# A minibinder at the Cys11 face of a glutaredoxin

The target was a glutaredoxin from Gammaproteobacteria: MKVELFTLSWCPYCLRARALLDRYGVEYEDIPLDGDPDRRKAIQARSGRTTLPQLFVDGRHIGDCEEMLALDRSGRLHKILRPE

The starting design was a 93-residue helical minibinder: SESERERRRKARLLARLMEKLMRENGFSEEIVRRFLENIDGVSPEELTEGLRDMWEAAEDPPAFVRALRRVLREHGELREVAEEVFGRDEINQ

Folding the sequences together gives this model.
């Protein structure tokens, strides 16, 4: 399972999303896009979103910080991040 | 230069505004600390965009505006940059 979180290193919602993933204890890759407009544009195309953070699991777009929090509150994020 | 010093001063005020808004919106002190550790060298333009993104991402936009007004009542020195970011009409009530 490949968990990727695309971020800006200083962004408050990015930091909150990191804290949430840290609580789950899953291995994930924090991919900072600071100073990388080409990669930021590529992530915008893949997600359909202009904001960060954006979470991908096995290449599938999951959502931003608020969507992650909503999935967590409903118990669905656990199923996405810990399928076994 | 004087222009560079002015830009750095503006960046510091914008970062303080974001810090205060983070606390009003329930971000933990640990997250605030990490924000402050990574904010050096971020331009005023990037911080302005980040503050606007923060409002756009807010789950409850009216509550965000109420939090902003609380911050400005307590920290009047941030009012000018806040008006530049969010607009005078949104914060003057």
């Amino acid at each position: 399972m490949k968990v990727e979180l695309f971020t800006l290193s200083w962004c408050p919602y990015c930091l909150r999303a990191r804290a949430l993933l840290d609580r789950y204890g899953v291995e994930y890759e924090d991919i900072p896009l600071d100073g990388d407009p080409d990669r930021r544009k590529a992530i915008q195309a893949r997600s359909g979103r202009t904001t960060l953070p954006q979470l991908f699991v096995d290449g599938r777009h999951i959502g931003d910080c608020e969507e992650m929090l909503a999935l967590d509150r409903s118990g669905r994020l656990h199923k996405i991040l810990r399928p076994e | 230069s004087e222009s560079e010093r002015e830009r750095r001063r503006k960046a510091r005020l914008l970062a303080r505004l974001m810090e205060k808004l983070m606390r009003e919106n329930g971000f933990s002190e640990e997250i605030v600390r990490r924000f402050l550790e990574n904010i050096d060298g971020v331009s005023p333009e990037e911080l302005t965009e980040g503050l606007r993104d923060m409002w756009e991402a807010a789950e409850d936009p009216p509550a965000f505006v109420r939090a902003l007004r609380r911050v400005l009542r307590e920290h009047g020195e941030l009012r000018e940059v806040a008006e530049e970011v969010f607009g005078r009409d949104e914060i003057n009530q």

The site centred on the target's Trp10, Cys11, Pro12 and Tyr13, bordered by Leu15, several arginines and the Thr50–Leu52 loop. Initially, binder helix 2 lay against Trp10 and Leu15, helix 1 against Trp10 and Pro12, and helix 3 against Tyr13.

All structures and outcomes here came from computational prediction, and none was measured. Each round applied binder edits to the working design, the best so far, and was judged against it.

## The rim from target Trp10 to Arg18

Round 1, N25E+F35Y+P61R, was predicted to be helpful and became the working design. Binder Tyr35 rested on target Trp10 as phenylalanine had, Glu25 still only grazed target Arg16, and position 61 stayed off the interface. An acid near arginine is chemically sensible, but the contacts did not explain the gain.

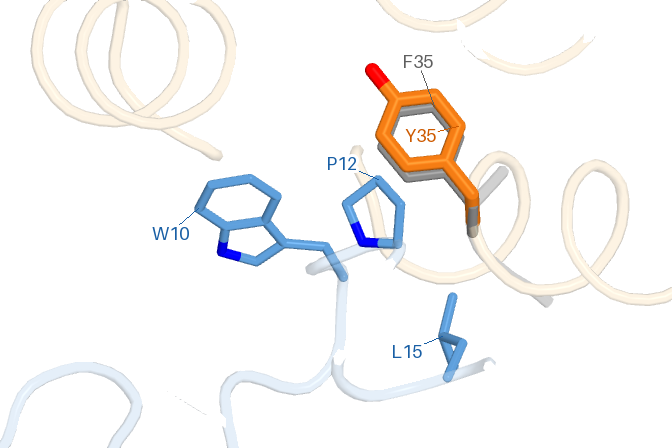
F35Y near target Trp10, Pro12 and Leu15, with the old side chain gray, the new one orange and target residues blue. The close-ups each come from a single predicted structure, whose polar contacts are dashed; the description keeps to bonds found in a majority of the models.

In round 2, E25Q+G50P+A57S was predicted to be harmful and was dropped. Binder Ser57 hydrogen-bonded to target Tyr13 where alanine had packed, and Pro50 met target Trp10, which lost binder Met18. Proline may have strained helix 3, while Gln25 gave up the charge near target Arg16.

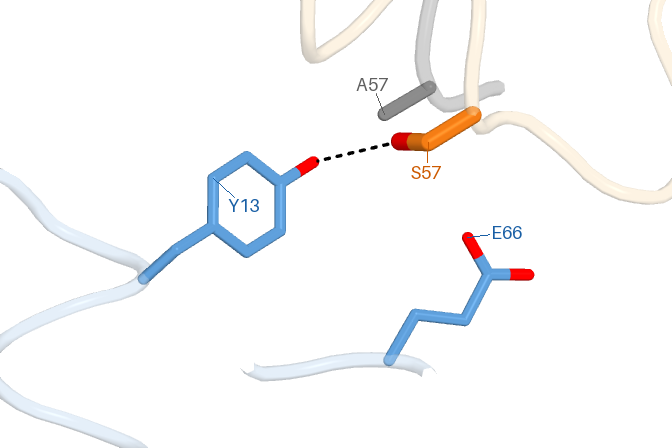
A57S with target Tyr13 and Glu66.

The R34A+N38R pair of round 3 was predicted to be helpful and was kept. Binder Ala34 still touched target Leu15, without the old repulsion from target Arg18. Binder Arg38 left target Ser9 and spanned Trp10 and Leu15, though it too approached Arg18. The repulsion had moved, so better packing may have mattered more.

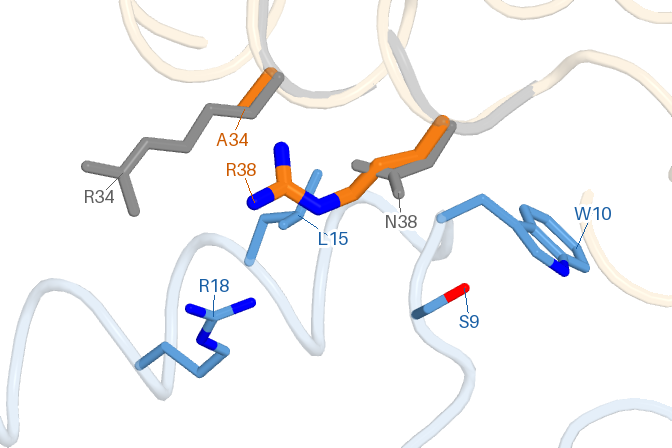
N38R and R34A with target Ser9, Trp10, Leu15 and Arg18.

## Helix 3 and the edges of the site

For round 4, V42P+E49D+D53E, the prediction was very harmful, and it was discarded. Binder Pro42 kept valine's contact with target Trp10. Shortening binder residue 49 broke its salt bridge to target Arg40, which passed to Glu53, now against target Leu8, Cys11, Thr51 and Leu52. Crowding a carboxylate among these largely nonpolar neighbours may have been costly.

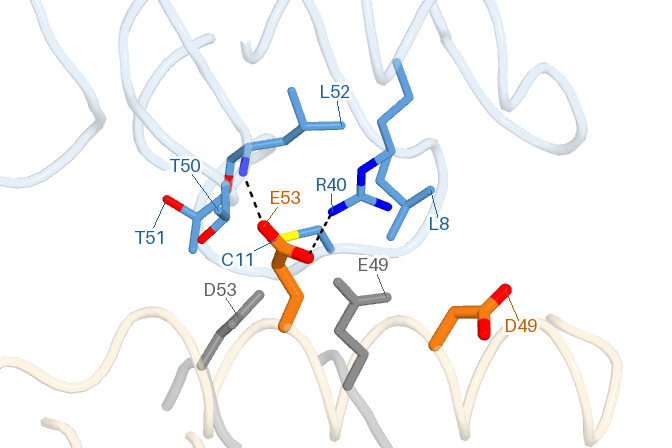
D53E and E49D with target Leu8, Cys11, Arg40 and Thr50–Leu52.

Round 5 brought I31L+E46N+E59A, predicted to be helpful and carried forward. Binder Leu31 kept isoleucine's contacts with target Leu15 and Arg16, Asn46 settled onto target Trp10, and position 59 made no lasting contact. Binder Glu25 gained hydrogen bonds to target Tyr13 and Arg16, and Tyr35 to the target's Trp10 backbone. These plausibly outweighed some lost packing, though no single edit could be credited.

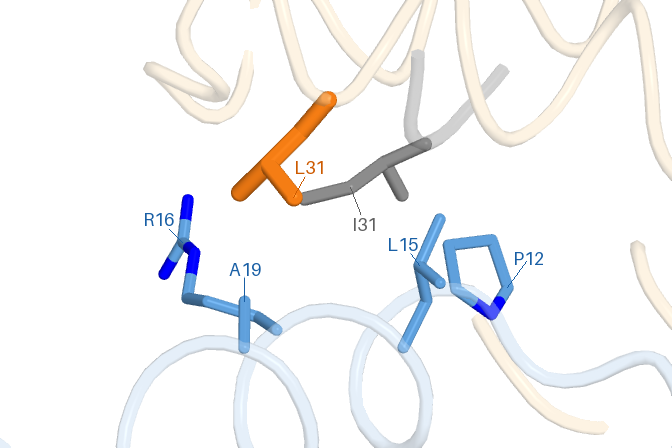
I31L with target Pro12, Leu15, Arg16 and Ala19.

F27P+E49D, in round 6, was predicted to be very harmful and was rejected. The variant could not be placed reliably on the target. Binder Phe27 had covered target Pro12, Tyr13 and Arg16, a span proline could hardly fill, although the shorter acid at 49 may have contributed.

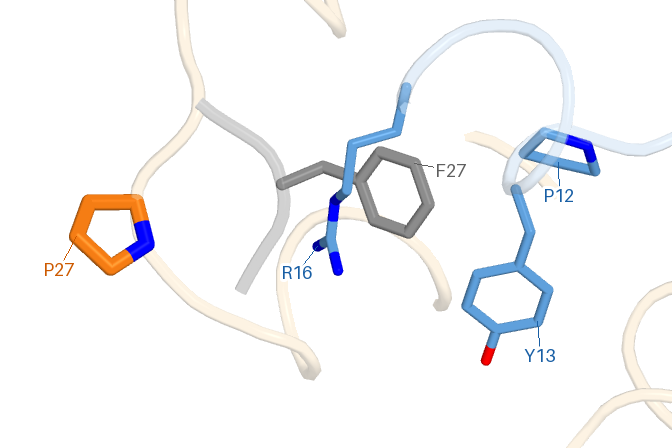
F27P, laid onto the earlier design's pose, with target Pro12, Tyr13 and Arg16.

Round 7 combined D53M+A57S+E80R, was predicted to be harmful, and was set aside. Binder Met53 extended aspartate's contacts with target Leu8 and Cys11 to Thr51 and Leu52. Binder Ser57 hydrogen-bonded to the target's Leu52 backbone, Glu49 paired with target Arg40, and position 80 remained off the interface. The added contacts did not account for the loss, but serine had now figured in two setbacks.

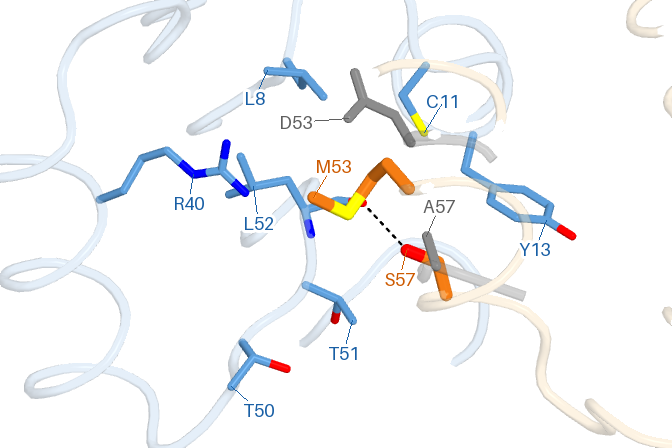
D53M and A57S with target Leu8, Cys11, Tyr13 and Thr50–Leu52.

## The pocket for target Trp10 and the neighbouring Thr51 loop

The conservative-looking R38K+I39V of round 8 was predicted to be very harmful and was not kept. Binder Lys38 lay on target Trp10 and Leu15 but lacked arginine's hydrogen bond to the target's Ser9 backbone. Binder Val39, one carbon short of isoleucine, no longer reached Trp10. Either loss could have loosened the pocket.

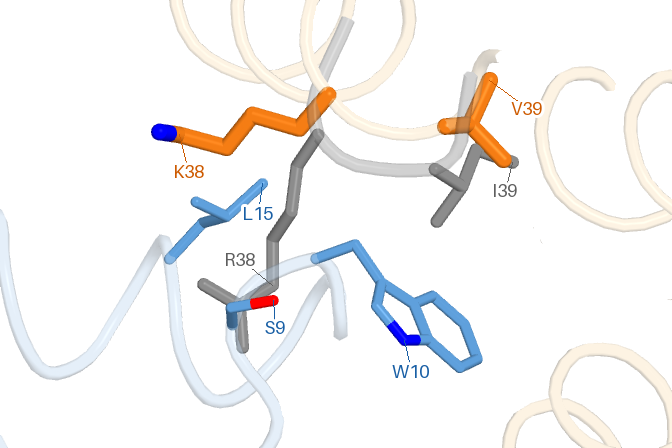
R38K and I39V with target Ser9, Trp10 and Leu15, the old binder laid onto the new pose.

In round 9, R16K+D53M+W55L was predicted to be very harmful and was abandoned. Binder Met53 added target Thr51 to its contacts, and Glu49 bridged to target Arg40, while binder Leu31 left target Arg16. Binder positions 16 and 55 made no steady target contact, so the cost may have arisen within the binder's fold.

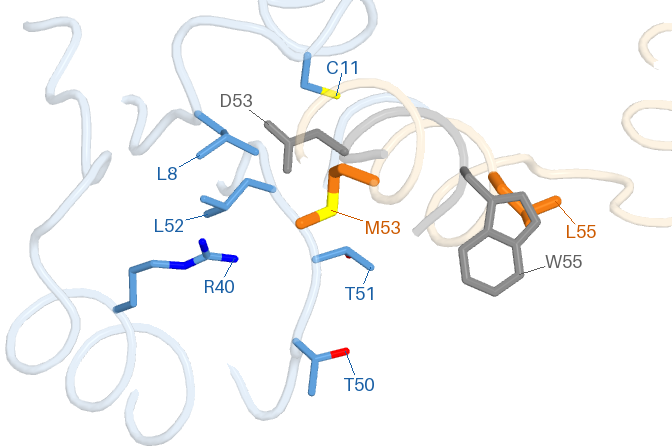
D53M and W55L with target Leu8, Cys11, Arg40 and Thr50–Leu52.

Round 10, E49L+G50D+E56Y, was also predicted to be very harmful, leaving the working design unchanged. No dependable bound arrangement emerged. Binder Gly50 had sat just off target Trp10, Cys11 and Pro12, where aspartate probably lacked room. The other edits removed binder acids near target Asp34 and Thr51, and their share was unclear.

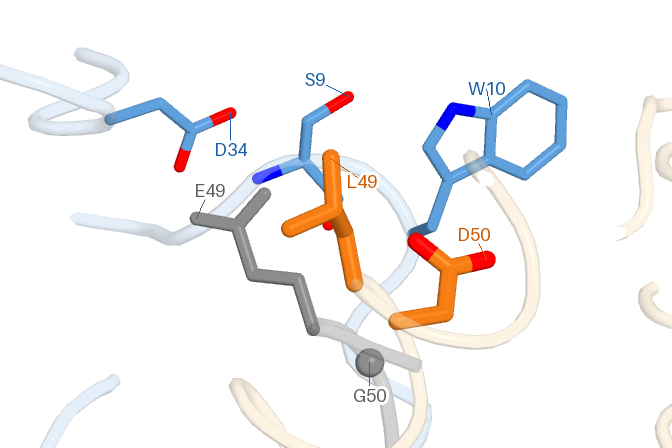
G50D and E49L with target Ser9, Trp10 and Asp34.

E2L+D53M+W55L, in round 11, was predicted to be helpful and was adopted. Binder Met53 lay on target Cys11, Thr51 and Leu52, a patch that plausibly suited a flexible nonpolar chain. Binder Glu49 paired with target Arg40 and, like the Asn46 backbone, hydrogen-bonded to target Trp10, while Leu31 lost its contacts. This variant differed from round 9 only in having binder Leu2 and retaining binder Arg16, so positions away from the interface evidently mattered.

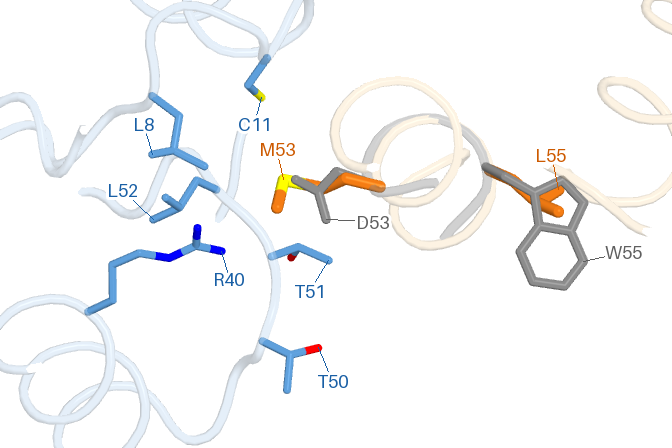
D53M and W55L with target Cys11, Arg40 and Thr50–Leu52, the old binder laid onto the new pose.

## The scaffold and the contacts at target Trp10 and Tyr13

Round 12 made E19A+D40R+E80R, which was predicted to be harmful and was dropped. None of these positions touched the target steadily, yet both new hydrogen bonds to target Trp10 disappeared. Removing three acids and adding two arginines may have suited this arginine-rich site poorly.

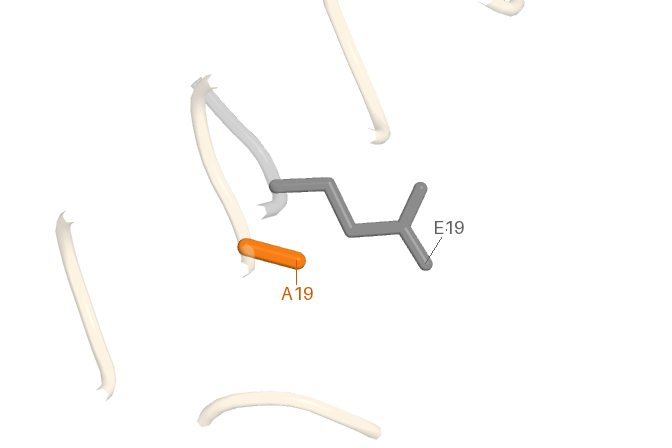
E19A, with no target residue close enough to draw.

The prediction for round 13, A15K+N46A+M53S, was very harmful, and it was rejected. Binder Ser53 reached only target Cys11, uncovering Thr51 and Leu52. Binder Ala46 still touched target Trp10 but lost the backbone hydrogen bond, and Glu49 lost both polar links. With binder Lys15 off the interface, the two smaller side chains seemed the likelier cause.

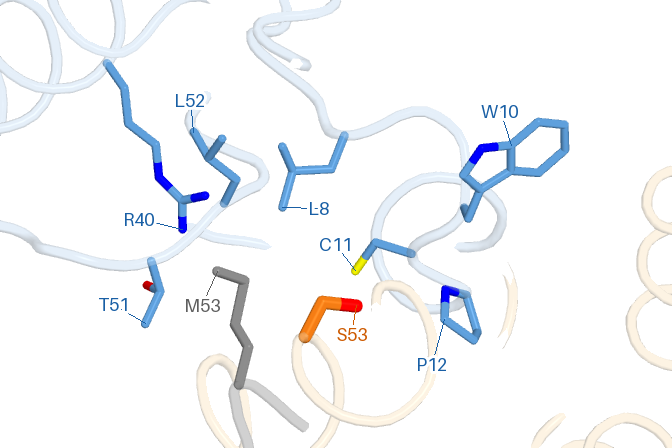
M53S with target Trp10, Cys11, Thr51 and Leu52.

R16K+A58P, in round 14, was predicted to be very harmful and was discarded. Binder Lys16 made no lasting contact, and Pro58 lost alanine's faint touch on target Tyr13. Binder residues 46, 49 and 56 each lost a hydrogen bond, suggesting that helix 3 had shifted.

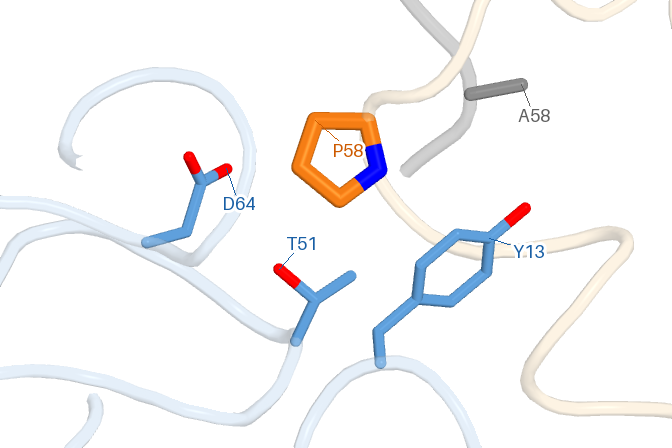
A58P with target Tyr13, Thr51 and Asp64.

In round 15, N46A+M54L+A59G was predicted to be very harmful and was not retained. Binder Leu54 covered target Pro12 and Tyr13 as methionine had, but Gly59 left target Glu66. As in round 13, binder Ala46 lacked the bond to target Trp10, and Glu49 lost its links to target Trp10 and Arg40, hinting that asparagine organised this corner.

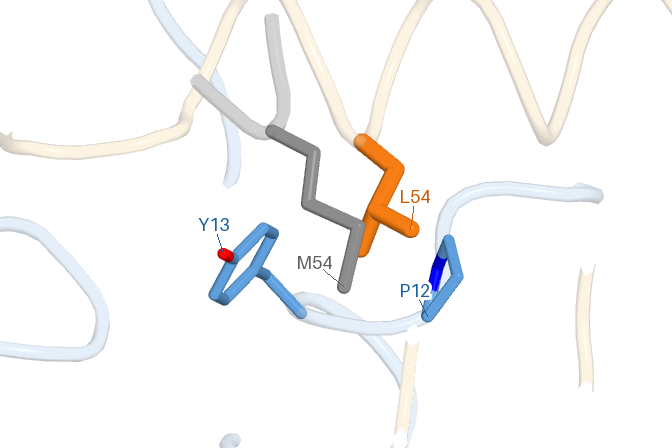
M54L with target Pro12 and Tyr13.

Round 16, E4R+R16K+E80R, was predicted to be very harmful and was set aside. All three positions lay off the interface, though binder Ala57 and Ala59 lost target Thr51 and Glu66. Added positive charge or a disturbed fold were possible causes, and every variant with R16K had fared badly.

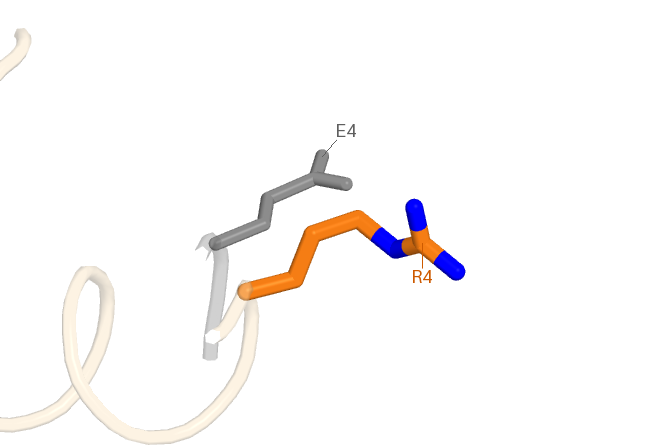
E4R, with no target residue near enough to show.

A34L+A58Q, in round 17, was predicted to be very harmful and was rejected. Binder Leu34 pressed on target Leu15 and Gln58 hydrogen-bonded to target Tyr13, where the alanines had only brushed. The contacts of binder Ala57 and Ala59 were lost, so the added bulk may have tilted the binder.

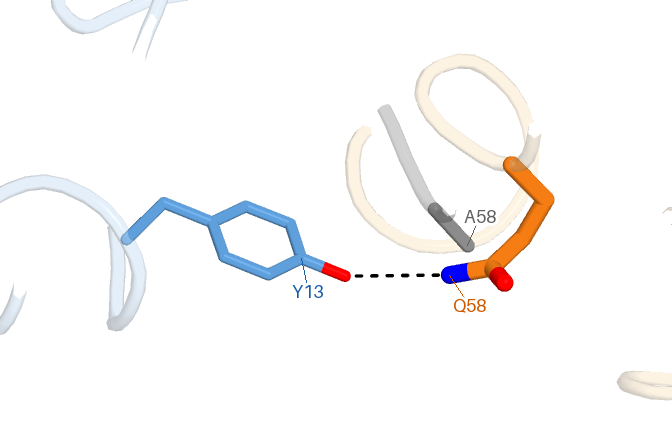
A58Q with target Tyr13.

## The whole interface

The best design was that of round 11, carrying the edits of rounds 1, 3, 5 and 11. It was predicted to be far better than the start, with a confidently modelled interface.

Its sequence was: SLSERERRRKARLLARLMEKLMREEGFSEELVRAYLERIDGVSPENLTEGLRMMLEAAADRPAFVRALRRVLREHGELREVAEEVFGRDEINQ

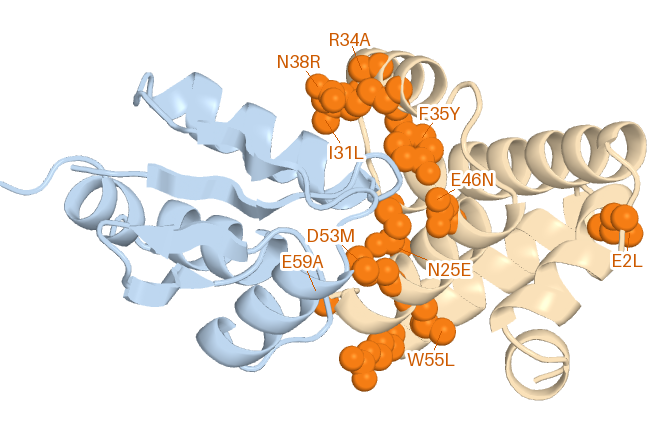
The final complex, with the target pale blue, the binder pale orange and side chains that differ from the start as orange spheres.

The predictions favored enclosing target Trp10 with binder Tyr35, Ile39, Val42 and Asn46, and covering target Pro12 and Tyr13 with nonpolar side chains from binder Met18, Met22, Phe27, Met54 and Ala57. Binder Arg38 lay over target Leu15, and a long nonpolar chain at binder 53 fitted target Cys11, Thr51 and Leu52, given a suitable scaffold. Binder glutamates supplied the polar rim: 25 to target Tyr13 and Arg16, 49 to target Trp10 and Arg40, and 56 to target Thr50.

The predictions disfavored variants with new prolines, shorter side chains at binder 39, 46 or 49, extra bulk at 50 or 58, serine at 57, lysine at 16, or arginine at 80. Because edits always came in groups, these preferences remained inferences, and extra contacts alone often failed to improve a design.